The target is AN1-type zinc finger protein 1-like, from Neognathae.

Target sequence: TERIYFQVFLPKGNKEKSKPMFFCSKWSIGKVVDFAASIASLKNDNNKSTSQKLRLCHTASGEALPFEHTLETWLSDKAYPLYNGGNIILEYLDNDVLFIEDTESYFS

Starting binder: EAELPALLRKEGDKLKVWFILPDDEVVILRGTFEIPSDGELTEDLIKEIKKKIKAYIKKFDKKYSDVDIVLEGAPYEIDEVEN

Predicted structure:
Amino acid sequence: TERIYFQVFLPKGNKEKSKPMFFCSKWSIGKVVDFAASIASLKNDNNKSTSQKLRLCHTASGEALPFEHTLETWLSDKAYPLYNGGNIILEYLDNDVLFIEDTESYFS
Amino acid sequence: EAELPALLRKEGDKLKVWFILPDDEVVILRGTFEIPSDGELTEDLIKEIKKKIKAYIKKFDKKYSDVDIVLEGAPYEIDEVEN
């Protein structure tokens, strides 16, 4: 199983700004989110009917990655590939929100 | 002969080094290595990186001082930063 490293930037207001983690490239984005939330001790009610979901978001576009995609799909994306050893954002988004407008504020 | 994985990734003119401690904690060594201006990773630089990782691990626990550092992925195919 191929190991992928990310520096995971955590939701605004978290005591830790970011935390380095590793994942399996064959995991779904939903699994990646569940694992990252567990490592960072974040509340994760994604399997419940809630107003917000914890989402994994691309640092370049801010787009929330669909839960059913695999991580390796995004590692091979032609327009905005994720990189092994790169950065990614974990944030709570309202259910009708599909991206983060200000990704740069997570890195400063 | 235990093996510990490490990933090397270029970030600008510096090398970011990822590795996992035996308890699965992920560590990033940042800004400790400088890449020549031509961007080439030489065998000598790779040896220096592995030596520094081993020195870091040895400070935590002597039993890990004999581990072999194994590069993961394609560390010589470092992604270019386009900015």

Every structure and outcome here is a computed prediction, with no lab measurement behind it.

The first step combines L7F, V26G and E72D, which appear detrimental to predicted binding. In the starting design, L7 rests on the target's Y5 and N84, V26 on its Y5, P20, M21 and F22, and E72 forms a salt bridge with its R3. Three contact sites change at once and no reliable pose emerges, so the blame can't be assigned.

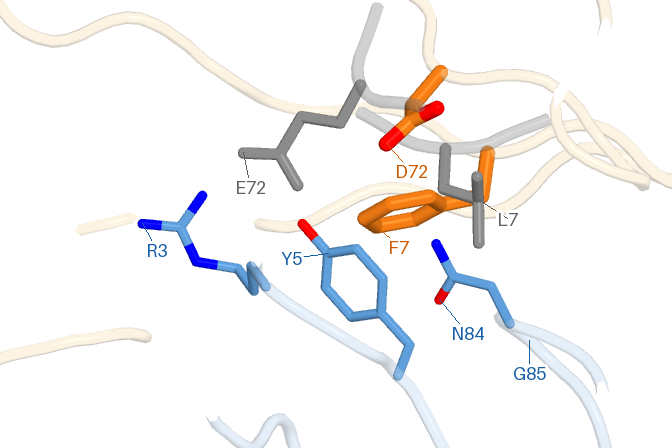
L7F and E72D overlaid on the earlier pose, with old side chains gray, new ones orange, and target R3, Y5 and N84 blue. Only one of the repeated predictions is pictured each time, with dashes for its possible hydrogen bonds; the text follows the consensus of the predictions, so the two can differ.

With W18N in place, the binder is predicted to underperform the working design, still the starting sequence. W18, on the second strand, lies against target Y5, F6, Q7, P20 and G85. A small, polar asparagine probably can't cover that largely nonpolar patch, and the binder no longer docks convincingly.

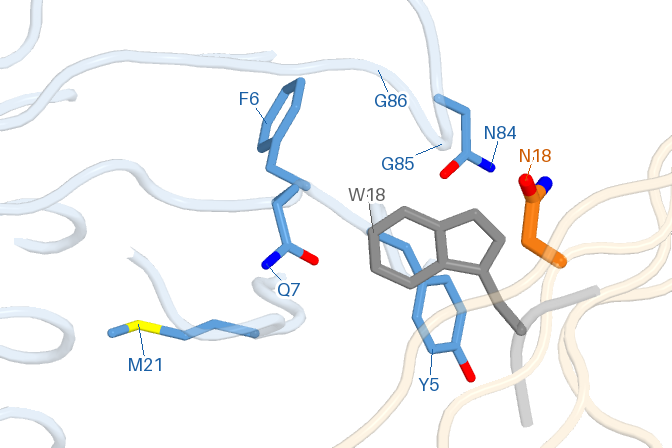
W18N near target Y5, F6 and Q7.

Predicted binding with W18F and R30S improves, and both are kept. Phenylalanine retains all of tryptophan's partners except target Q7, so a smaller ring seems sufficient. R30 only grazed Q7, and S30 makes no lasting contact, while the binder's K16 gains a hydrogen bond to target N87. Either replacement could be responsible.

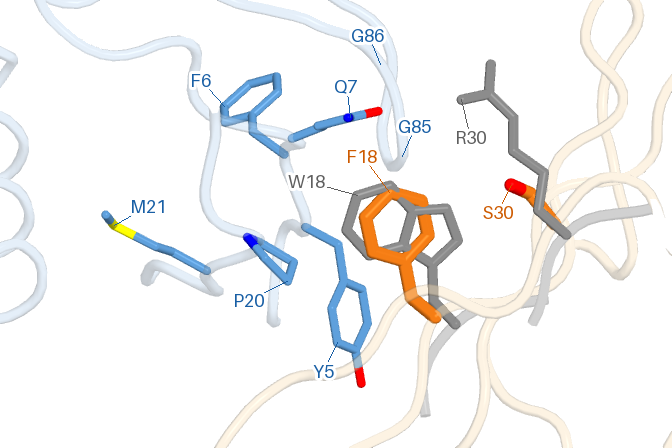
W18F and R30S near target Y5, Q7 and P20.

The K16R and E43K variant is predicted to bind more avidly than the working design, and takes its place. Like lysine, R16 hydrogen-bonds to target N87, but its branched tip, rich in donors, also reaches the backbone of target G85 and G86. That is the likelier cause, since position 43, on a helix, has no steady contact either way.

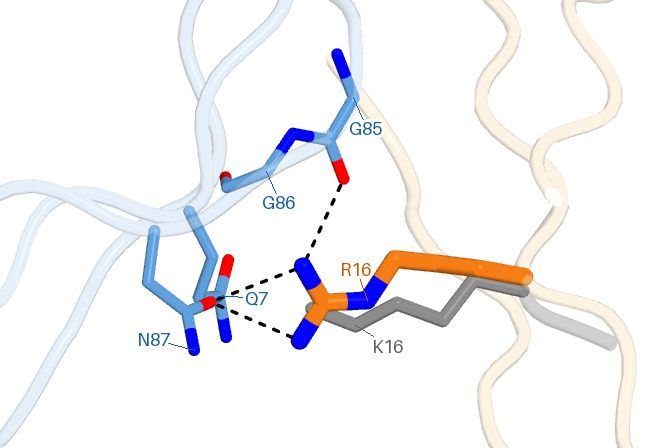
K16R near target G85, G86 and N87.

Next come L7I, F18L and V27T, with a large predicted loss of affinity. L7 and F18 both lean on target Y5, whereas V27 has no regular partner. Reshaping two hydrophobic contacts together may spoil the fit, but without a trustworthy pose this remains a guess.

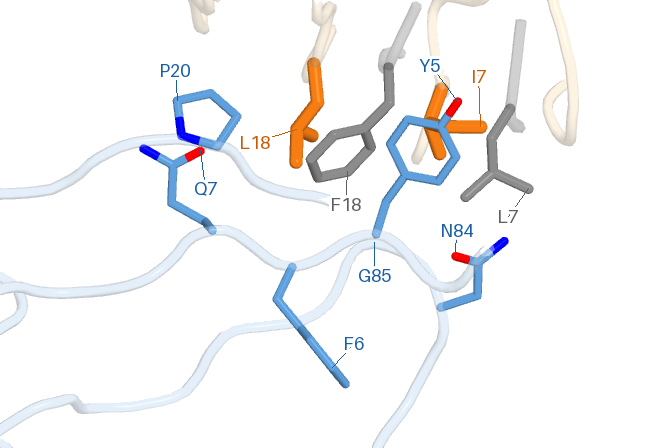
F18L and L7I near target Y5, F6 and N84.

I20V with V70D appears beneficial to predicted binding, and the pair carries forward. The shorter V20 keeps target Y5 and F22 but lets go of R3, and position 70 has no steady contact before or after. Elsewhere, binder R9 gains a hydrogen bond to the target's N84 backbone, while binder V26 leaves Y5. A subtle reseating may explain the gain.

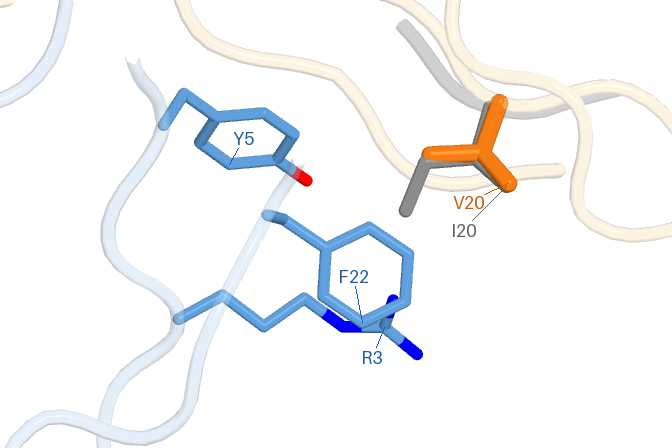
I20V near target R3, Y5 and F22.

With R16Q and V26I in place, the binder is expected to fall far short of the working design. Glutamine is shorter than arginine and uncharged, so it may miss the bonds to the target's G85–N87 stretch. Isoleucine could also crowd target P20, M21 and F22, where valine sat. No dependable pose is available to separate these ideas.

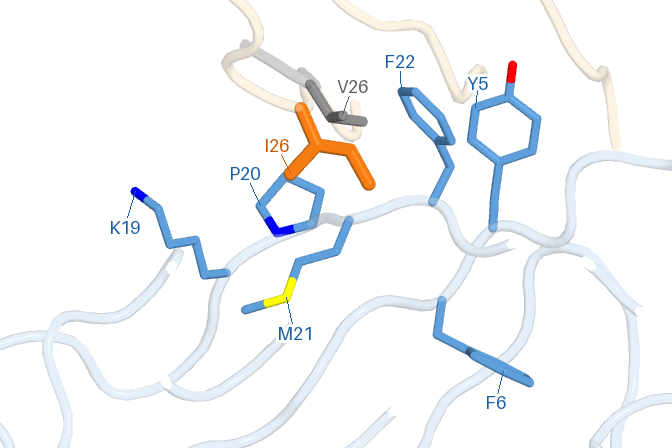
V26I overlaid on the earlier pose, near target P20, M21 and F22.

Modelled binding with A6R and L7N worsens sharply, and the pose becomes uncertain. On the first strand, A6 only brushed target Y5, while L7 packed against Y5 and N84. Adding a long, charged side chain and making its neighbor polar plausibly disrupts this snug contact.

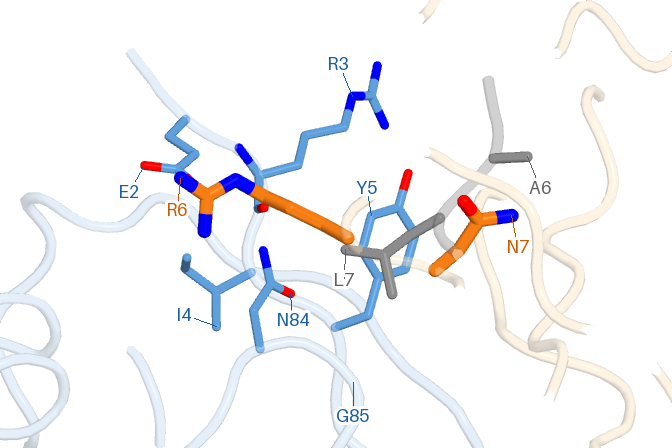
A6R and L7N overlaid on the earlier pose, near target Y5 and N84.

The F18M, P22V and D79E variant is predicted to bind more avidly, and becomes the working design. Flexible M18 keeps phenylalanine's partners and adds target Q7. V22 meets target F22, which proline did not, and E79 has no stable contact. The pose also shifts: binder P5 settles on target R3 and F22, and binder E3 pairs with R3. Meanwhile, binder R16 loses its bonds to Q7 and G86, and V20 leaves Y5. No single replacement can claim the gain.

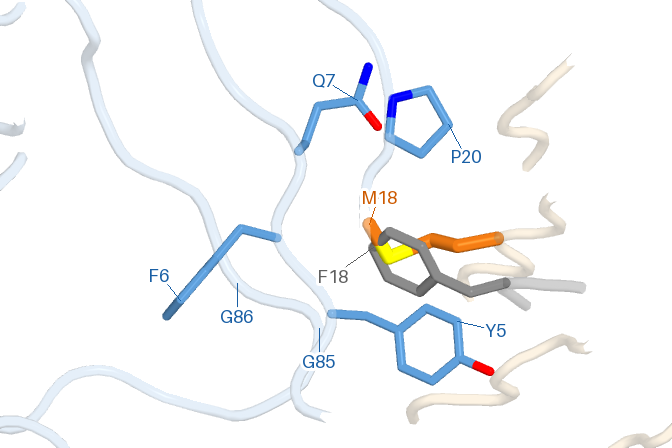
F18M near target Y5, F6, Q7 and P20.

For V20W, the prediction is a large loss of affinity. Valine touched only target F22, whereas tryptophan also reaches Y5, P20 and M21 and hydrogen-bonds to the P20 backbone. However, binder A6 loses its backbone hydrogen bond to Y5, and binder P5 leaves R3 and F22. The big ring seems to win its contacts by displacing the first strand.

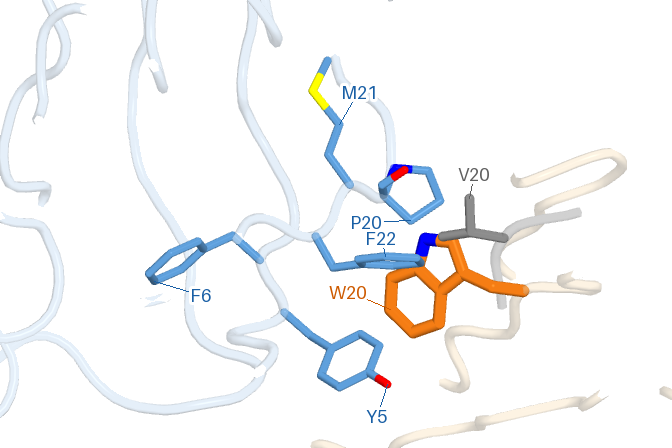
V20W near target Y5, P20, M21 and F22.

A6L with V20G appears strongly detrimental to predicted binding. L6 keeps the backbone bond to target Y5, but glycine, lacking a side chain, hardly reaches target F22. Binder R16 also loses its bonds to G85 and N87, and binder V27 moves from target I39 to F22. Position 20 may need some bulk, though A6L could also contribute.

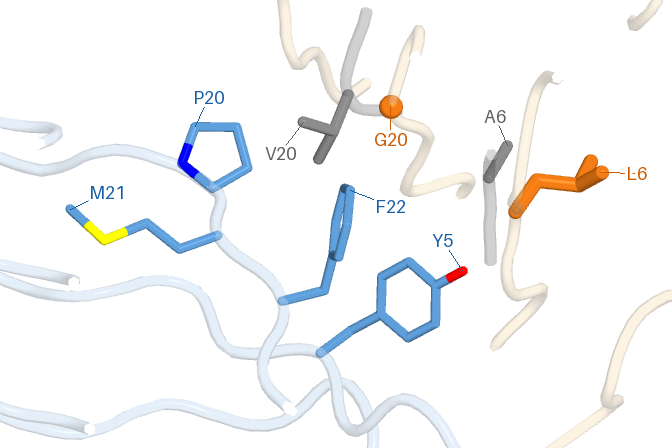
V20G and A6L near target Y5 and F22.

With A6F alone, the binder is predicted to underperform the working design badly. The backbone bond to target Y5 survives, but the ring finds no new partner. Binder E77 picks up target N84, while binder D70 loses the salt bridge it has by now formed with target R3. The added bulk may nudge the binder out of position.

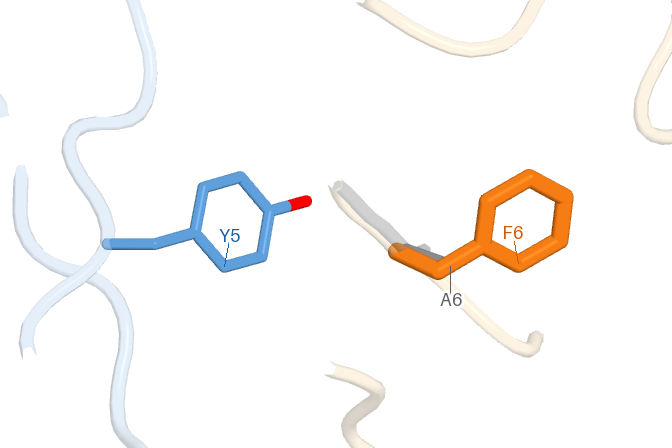
A6F beside target Y5.

Predicted binding with A6V, V20L and T32F worsens greatly. L20 adds target Y5 and M21 to its F22 contact, but V6 loses the backbone bond to Y5. F32 packs against target Q7 and P20, giving up threonine's hydrogen bond to Q7, and the binder's D70 salt bridge breaks. Extra packing apparently fails to repay the lost polar bonds.

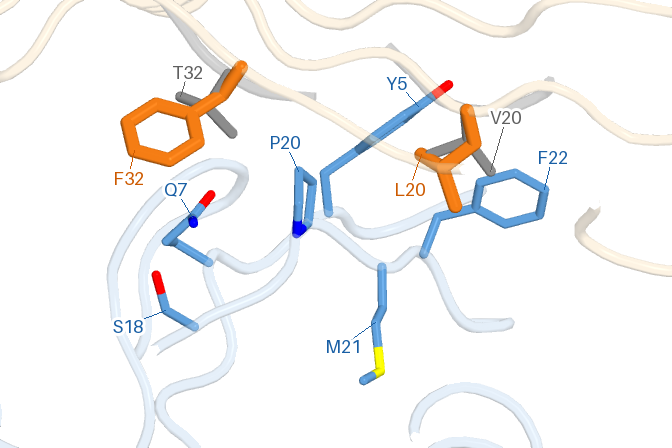
V20L and T32F near target Y5, Q7, P20 and F22.

The L7E and R9L variant is expected to bind far less avidly than the working design. Glutamate puts a charge where leucine lay against target Y5, and L9 has no side-chain donor to replace arginine's bond to the target's N84 backbone. Either could explain why no credible pose is found.

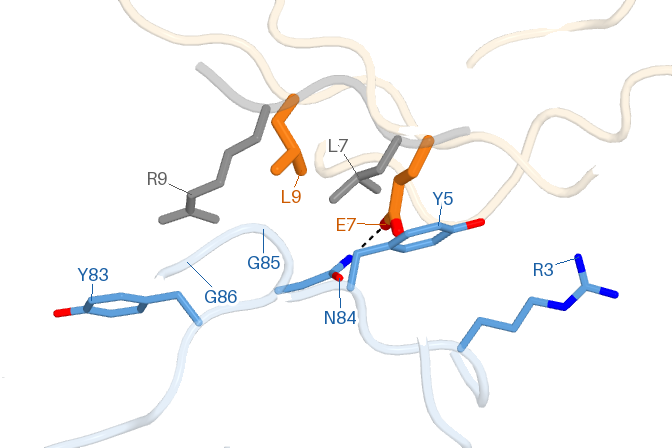
L7E and R9L near target Y5, N84 and G85.

For E77N, the prediction is a gain of affinity, and the replacement is kept. It removes a negative charge from a binder loop, but neither side chain touches the target consistently, so the contacts don't explain the result.

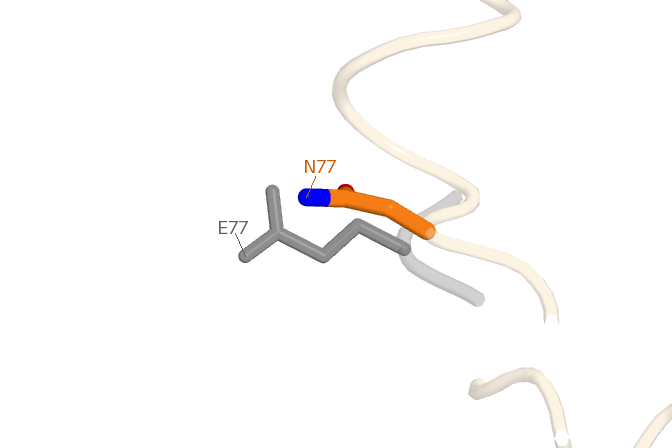
E77N, with no target residue close enough to draw.

R9H with R16P appears highly detrimental to predicted binding, leaving the pose unresolved. The two arginines supplied hydrogen bonds to target N84, G85 and N87. Histidine has less reach, and proline offers no donor and may distort the second strand, so the hold on that target loop probably fails.

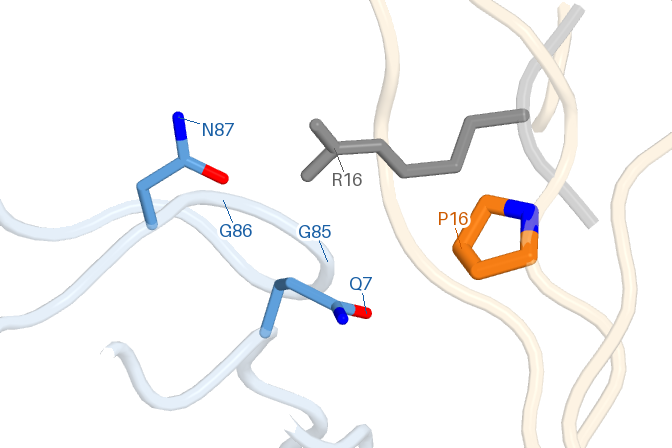
R16P overlaid on the earlier pose, near target G85, G86 and N87.

With A6F and S30V in place, the binder is predicted to trail the working design by a wide margin, with no reliable pose. S30 now touches target P20 and hydrogen-bonds to its backbone, and valine lacks serine's hydroxyl. But A6F fared badly on its own, so the cost of S30V is unknown.

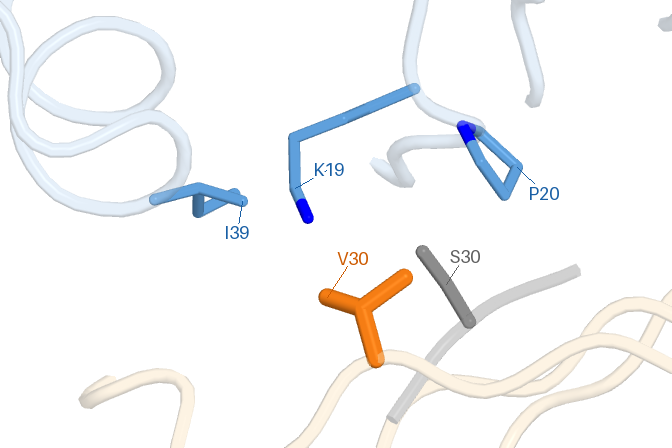
S30V near target K19, P20 and I39.

The best design overall carries K16R, W18M, I20V, P22V, R30S, E43K, V70D, E77N and D79E. It is predicted to bind far better than the start, with a confidently modelled interface.

Final binder: EAELPALLRKEGDKLRVMFVLVDDEVVILSGTFEIPSDGELTKDLIKEIKKKIKAYIKKFDKKYSDVDIDLEGAPYNIEEVEN

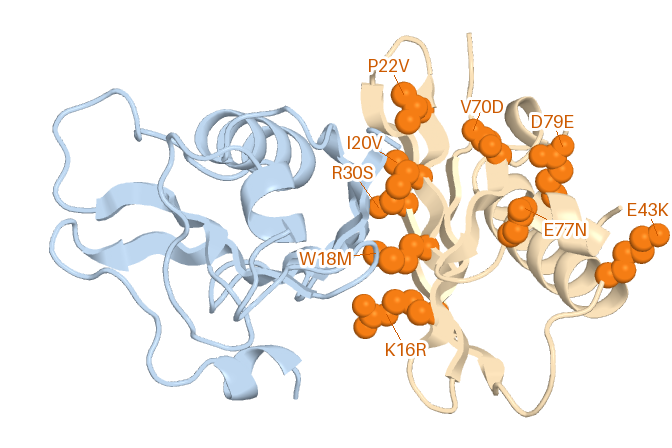
The final complex, with the target pale blue, the binder pale orange, and side chains that differ from the start as orange spheres.

For this target, the predictions favor a hydrophobic strand surface of carefully chosen size. Binder position 18 takes methionine or an aromatic ring against target Y5, F6, P20 and G85. L7 covers target Y5 and N84, while compact P5, V20 and V22 gather on target F22, and V27 meets target I39. Position 6 does best as alanine, its backbone bonded to Y5.

Around that core, the predictions favor arginines at binder positions 9 and 16 to bond with target N84, G85 and N87. Small hydroxyl-bearing S30 and T32 meet target P20 and Q7, and acidic D70 pairs with target R3.

The clearest things to avoid are a bulky ring at binder position 6 or 20 and asparagine at 18. Replacing L7, V26 or either arginine, or putting glycine or leucine at 20, also looks risky, though those changes were only tried alongside others.